Scientist: How does a small helical binder cover an oily patch of leucines, alanines, isoleucine and tyrosine while also satisfying its polar rim? That is the problem posed by this site on a DUF7793 domain-containing protein from Chitinimonas.

The target sequence, possibly a single domain: MQNTPYPLVWLGDEGILRIDYGRNPRIDLAAISSANAQHRALSLTPRPVLIRGEGTLTSTSEAEAFSISAPVCAITTAVALMQPNLAARLAVKLYLIYHRPPYPCQAFDDEAQALAWLSQYLPAMPENTAGG

The starting minibinder: QQELSFEEMIEIVERLMSAQGRPEQAYQIAQLLRQFGEDEDSEDYREFRRFFERFLRRLMRRFGREEEEEEEED

Folding the sequences together gives this model.
């Protein structure tokens, strides 16, 4: 069995949590649980999250249920999903209608736009700091 | 033989989700499908149709299975 480091999770310099699910990313319960654990190890303060992979993000029913569960919602202020084509972005719309996550969630095909959108959901830190 | 029309898929979604107390979501999903039924020749339409068929099969497996089990017990 090949040792795979995915999902990769890191905190960007701007304070946006980054998750990379790798090539042909099929997000199952094990993967999203691992991403959640790594997220908590990096920041207990709720943060906006950028999710990407090489290719179209797909997910299992169990992962989708987990995505709206307390462990995710407690540390997530918003989610941007990088999806490379229109059909994949429409599949995210279907997910949003069906699951109605309690955090803002949107698909993008341009990472700069996704990061700009996520920046408005950075944590409300002490009023006299802009770090993040 | 497994090709459902958009209207057949809409009917299944409306039935299953309304039975789960989600008629507004059923309406929103139906609107999404009807919006795309107008461009059946595009590659985006065909790819989205595959995503939706997978979603529908999951929905039928989750809620249609309960209906099937009740029928067998009767």
């Amino acid at each position: 069995m090949q040792n795979t480091p995915y999902p990769l999770v890191w905190l960007g310099d701007e304070g946006i949590l980054r998750i990379d699910y790798g090539r042909n990313p099929r997000i199952d319960l094990a993967a999203i649980s691992s991403a959640n654990a790594q997220h908590r190890a990096l920041s207990l303060t709720p943060r906006p999250v950028l999710i990407r992979g090489e290719g179209t993000l797909t997910s299992t029913s169990e992962a989708e249920a987990f995505s709206i569960s307390a462990p995710v919602c407690a540390i997530t202020t918003a989610v941007a999903l990088m999806q490379p084509n229109l059909a994949a972005r429409l599949a995210v719309k279907l997910y949003l209608i069906y699951h109605r996550p309690p955090y803002p969630c949107q698909a993008f095909d341009d990472e700069a736009q996704a990061l700009a959108w996520l920046s408005q959901y950075l944590p409300a830190m002490p009023e006299n700091t802009a770090g993040g | 033989q497994q090709e459902l029309s958009f209207e057949e898929m809409i009917e299944i979604v409306e039935r299953l989700m309304s039975a789960q107390g989600r008629p507004e979501q059923a309406y929103q999903i139906a609107q999404l499908l009807r919006q795309f039924g107008e461009d059946e020749d595009s590659e985006d339409y065909r790819e989205f149709r595959r995503f939706f068929e997978r979603f529908l099969r999951r929905l039928m497996r989750r809620f249609g299975r309960e209906e099937e089990e009740e029928e067998e017990e009767d």

Colleague: All structures and binding outcomes here are computed, and none has been checked by experiment. The binder's helices 2 and 3 cover a helical stretch of the target that includes A87, L90, A91, L94, I97 and Y98. At the rim, binder Q25 hydrogen-bonds to the backbone of target I97 and Y98, while binder R58 forms a salt bridge with target E64.

Scientist: Taking that design as the current lead, what does L59V do in binder helix 3?

Colleague: Predicted binding is much weaker. L59 rests against the target's Y98, and the variant has no reliable placement. Valine is shorter and less suited to helices, so reach or helix stability may suffer.

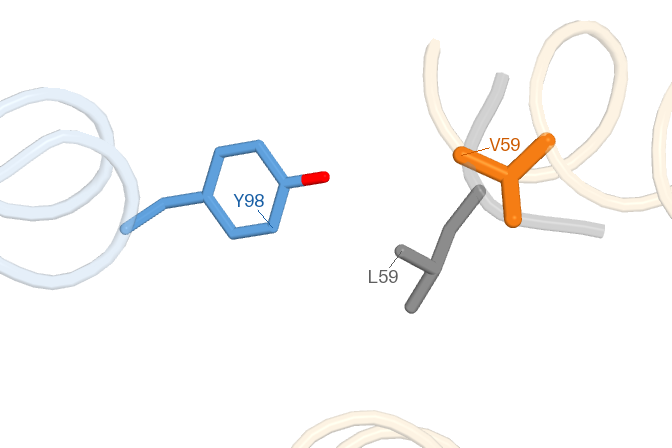
L59V superimposed on the earlier pose near target Y98, with the old side chain gray, the new one orange and target residues blue. Throughout, dashed lines are the polar contacts of just the one model drawn; some don't hold up in repeat predictions, and the text doesn't count them.

Scientist: And F52W, in the same helix?

Colleague: It is expected to hurt badly. F52 touches the target's L94, but with tryptophan the binding arrangement becomes uncertain. The larger double ring may not fit that space.

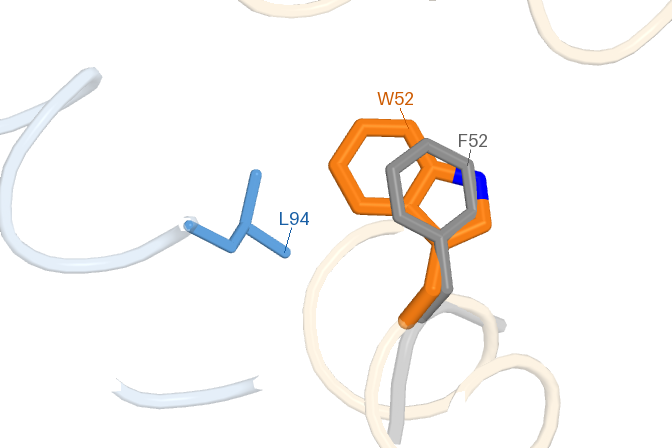
F52W beside target L94.

Scientist: What about L59A?

Colleague: Predicted binding falls sharply, with no dependable pose. Alanine favors helices, so lost reach toward the target's Y98 is the simpler explanation for both this and valine.

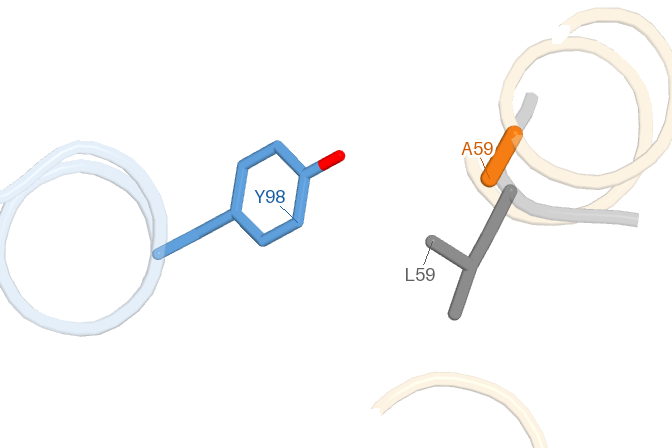
L59A overlaid on the earlier pose near target Y98.

Scientist: How does Q28E/F51Y fare, spanning helices 2 and 3?

Colleague: The pair is expected to hurt greatly. In the current lead, Q28 lies against target I97, and F51 covers target T56, T58, A87, A88 and A91. The variant adds a charge and a hydroxyl, and its position is too uncertain to show which matters.

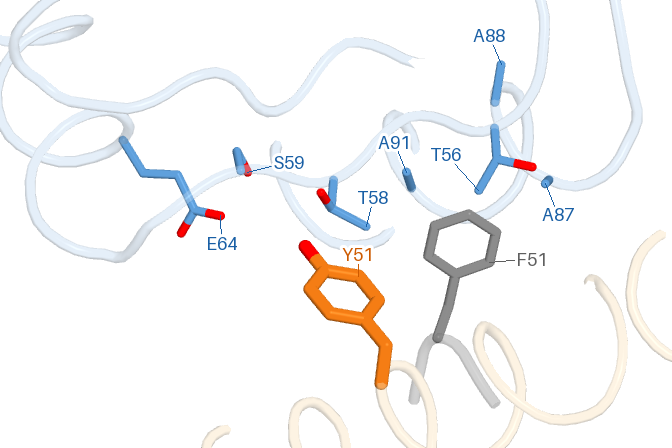
F51Y amid target T56, T58, A87, A88 and A91.

Scientist: And F51Y alone?

Colleague: Predicted binding is about unchanged, so the current lead stays. Of phenylalanine's partners, tyrosine keeps only the target's A91, and the contacts don't explain why that costs so little. The previous loss therefore points to Q28E, alone or in combination, perhaps because it puts a charge beside nonpolar target I97.

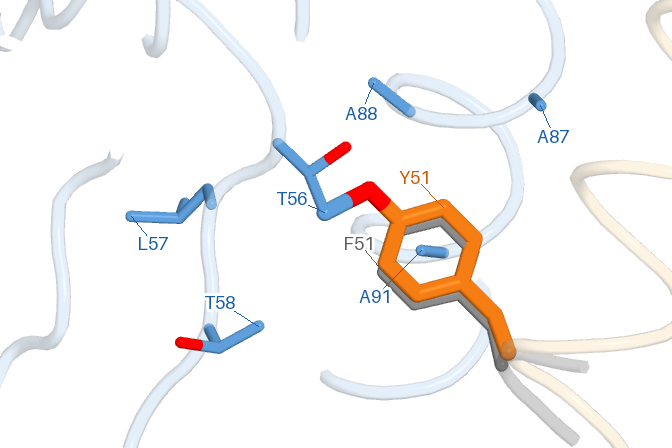
F51Y near target T56, T58, A87, A88 and A91.

Scientist: What happens with F36M in helix 2?

Colleague: Much weaker binding is predicted. F36 leans on the target's L90, whereas the methionine variant finds no convincing pose. Both side chains are hydrophobic, so shape or flexibility may be the issue.

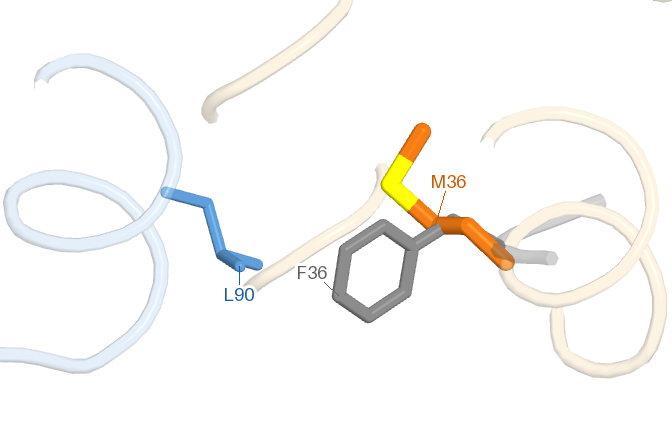
F36M superimposed on the earlier pose beside target L90.

Scientist: What about F52L/R58Y in helix 3?

Colleague: That is expected to hurt severely, and the complex is poorly defined. Leucine removes the ring that touches target L94. Tyrosine cannot replace arginine's salt bridge to target E64, and may also give up its hydrogen bond to the target's S59 backbone. Either mutation could be responsible.

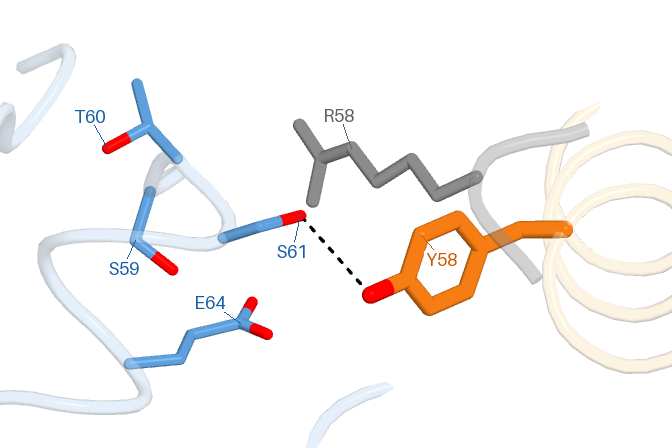
R58Y near target S59, T60 and E64.

Scientist: And R22M/I29V, in a loop and helix 2?

Colleague: Predicted binding is far weaker. M22 settles against target Y98, which arginine only grazes, and V29 keeps isoleucine's partners, target L94 and I97. Binder F48 also gains target L94, but binder Q25 loses its hydrogen bond to the target's I97 backbone. That loss may contribute, though neither mutation can be singled out.

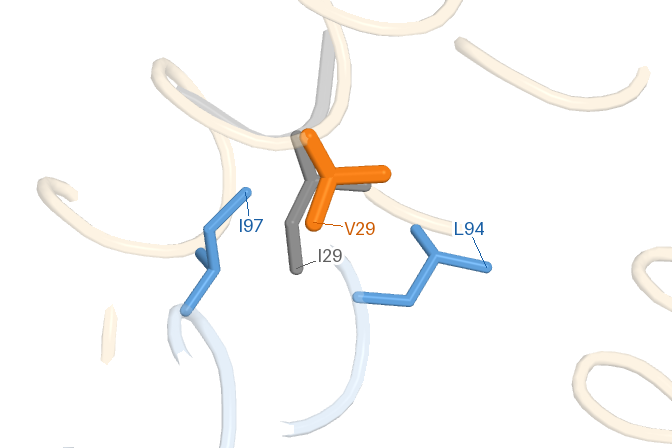
I29V beside target L94 and I97.

Scientist: How about F36K/R54N, in helices 2 and 3?

Colleague: They are expected to hurt considerably, and no trustworthy pose emerges. Lysine brings a charge where F36 meets the target's oily L90, while R54 only brushes target T58. Chemistry makes lysine the likelier cause, but the pair cannot establish that.

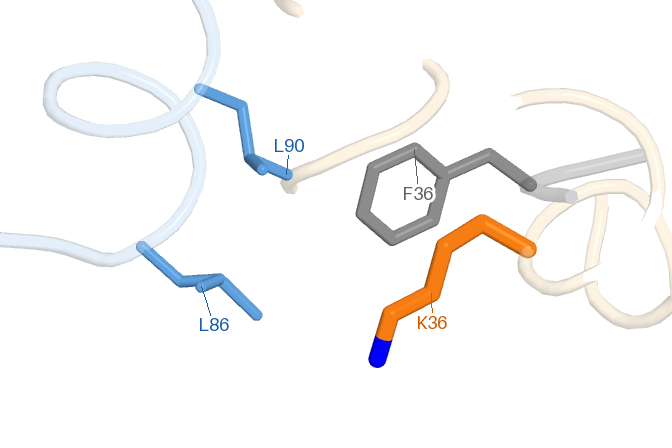
F36K overlaid on the earlier pose near target L86 and L90.

Scientist: What comes of L59Y/R62F in helix 3?

Colleague: Predicted binding drops steeply. L59 contacts target Y98 and R62 skims it, but with two rings there the placement is unclear. They may crowd the site, and R62's hydrogen-bonding ability is gone too.

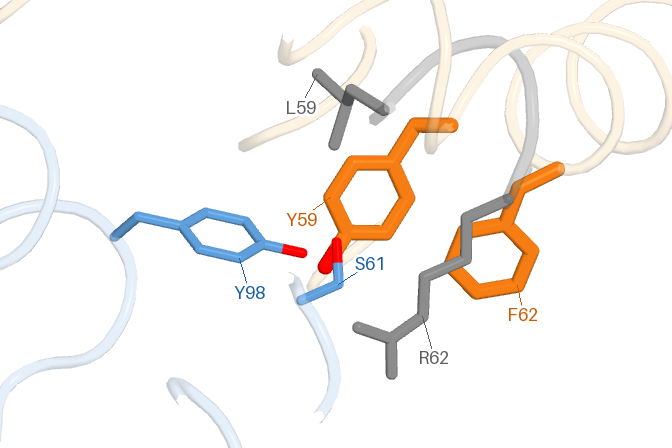
L59Y/R62F superimposed on the earlier pose near target S61 and Y98.

Scientist: And E47P/R58Y, also in helix 3?

Colleague: Again, predicted binding is much weaker, without a credible pose. E47 sits against target A87, and proline there could disrupt the helix. Tyrosine again removes the charge that pairs with target E64. Both R58Y variants fare poorly, but each carries another suspect.

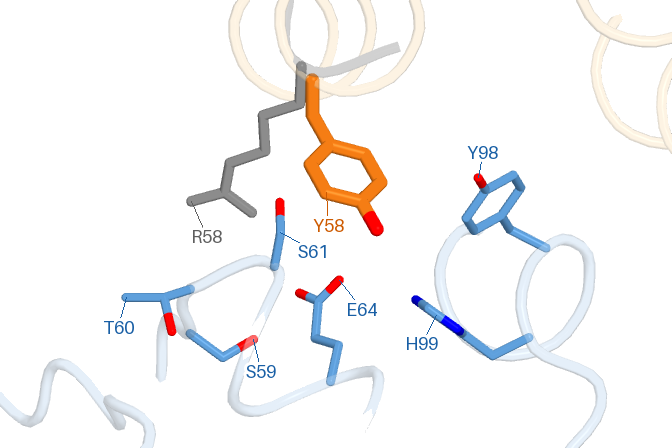
R58Y overlaid on the earlier pose near target S59, T60 and E64.

Scientist: What does I29E do in helix 2?

Colleague: It is expected to hurt a great deal. I29 nestles against target L94 and I97, and the variant cannot be placed reliably. Burying a carboxylate there would probably mean shedding water with no compensating partner.

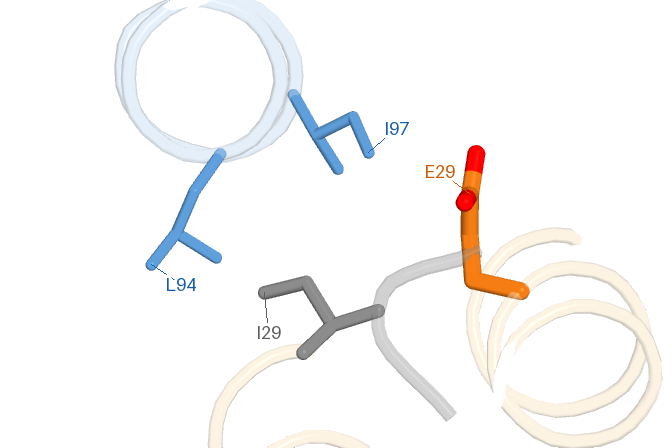
I29E superimposed on the earlier pose beside target L94 and I97.

Scientist: And F48Y in helix 3?

Colleague: Predicted binding is far weaker. F48 covers target A87 and L90, but adding a hydroxyl leaves the pose unresolved. This spot may lack room or a partner for it, although position 51 tolerates the same swap.

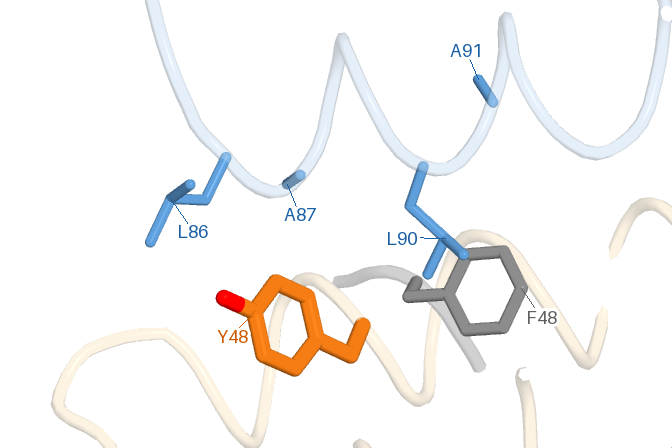
F48Y among target L86, A87, L90 and A91.

Scientist: What about R22Q in the loop?

Colleague: It is expected to hurt substantially, with no clear placement. R22 hardly reaches the target's Y98, so contacts don't explain this. Both variants replacing it fare poorly, perhaps because its charge or its role in the loop matters.

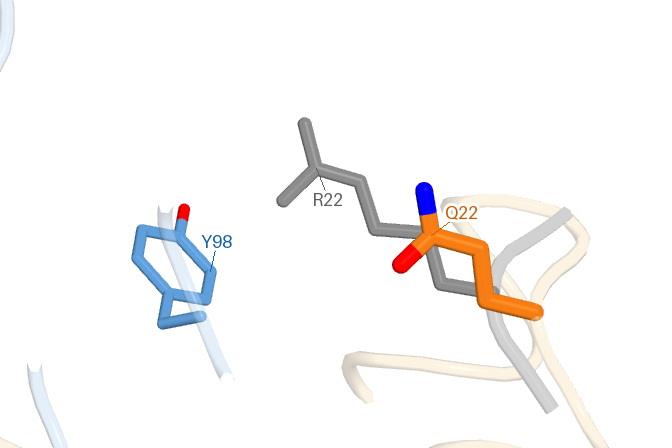
R22Q overlaid on the earlier pose near target Y98.

Scientist: And E40L, in the loop after helix 2?

Colleague: Predicted binding is stronger, and this becomes the current lead. Glutamate has no lasting contact with the target, while leucine meets the target's L86 and L90. It probably extends the hydrophobic interface over surface that suits a carboxylate poorly.

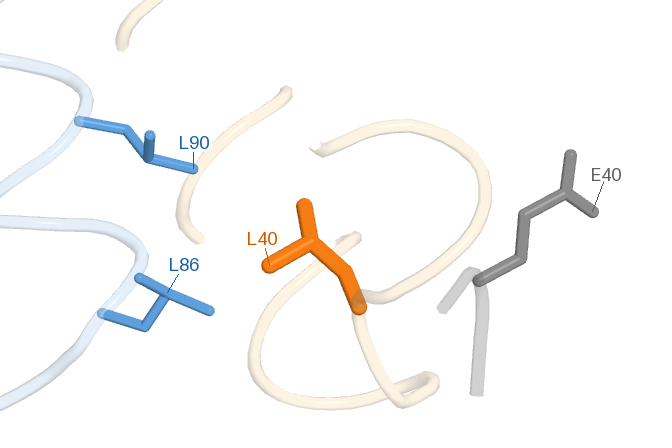
E40L beside target L86 and L90, with the old binder superimposed on the new pose.

Scientist: On that background, what about F36V/E69A, in helices 2 and 3?

Colleague: The pair is expected to help, and joins E40L in the current lead. Valine only grazes target L90, where phenylalanine makes fuller contact, and position 69 has no consistent target contact before or after. The contacts don't explain the gain, and neither mutation earns sole credit. With L40 now covering target L90, position 36 may have different needs than when methionine and lysine occupy it.

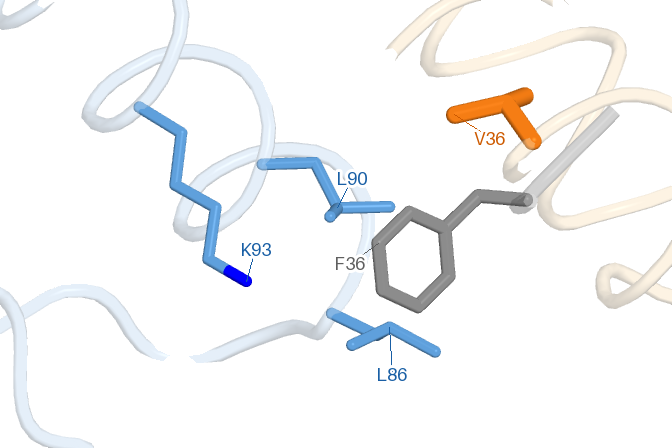
F36V near target L86, L90 and K93.

Scientist: And L32F in helix 2?

Colleague: Stronger binding is predicted, so it is kept. Leucine touches target K93 and L94, and phenylalanine adds target L90 and I97, plausibly because its broad ring spans more of the patch. Nearby, binder Q28 gains a hydrogen bond to target R100, and binder I29 reaches target Y98. Binder Q25 and Q28 stop resting against target I97, and binder F52 leaves target L94.

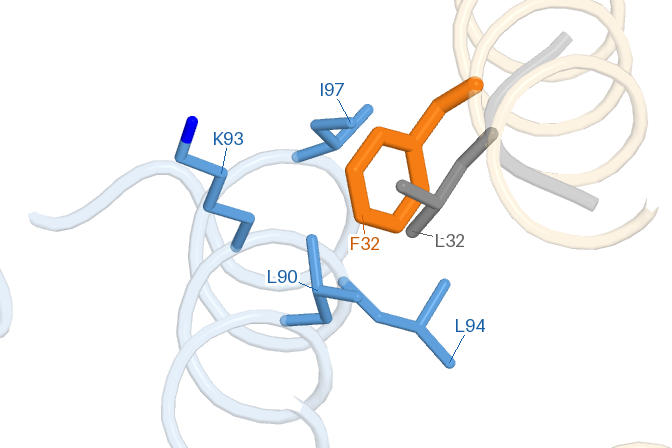
L32F against target L90, K93, L94 and I97.

Scientist: Which design comes out best overall?

Colleague: The one carrying L32F/F36V/E40L/E69A. Its predicted binding is much stronger than the starting design's, and its interface is modelled with confidence.

Its sequence: QQELSFEEMIEIVERLMSAQGRPEQAYQIAQFLRQVGEDLDSEDYREFRRFFERFLRRLMRRFGREEEAEEEED

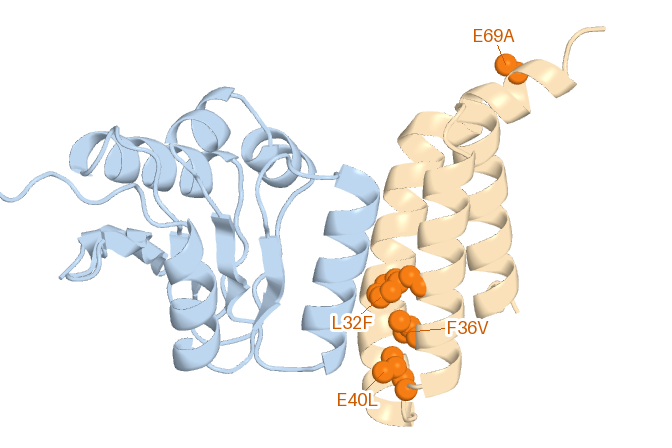
The whole final complex, with the target pale blue, the binder pale orange and side chains differing from the start as orange spheres.

Scientist: So what does this target want from a binder?

Colleague: The predictions favor broad, closely fitted hydrophobic coverage. Binder I29 and F32 cover the region around target L94 and I97, while L40 and the small V36 meet target L90. Binder F48 and F51 cover target A87 and its neighbors, and M17, F55 and L59 gather around target Y98.

At the rim, they favor polar partners. In the final model, binder Q25 hydrogen-bonds to the target backbone, Q28 to target R100, E47 to target N85 and R62 to target Y98, while binder R58 pairs with target E64. Most of these roles are read from the structure, without a single mutation to test them.

The predictions argue against a negative charge at binder position 29, shorter side chains at 59, tryptophan at 52, a hydroxyl on F48 and methionine at 36 in the starting background. They also favor keeping binder R22, even though it scarcely touches the target.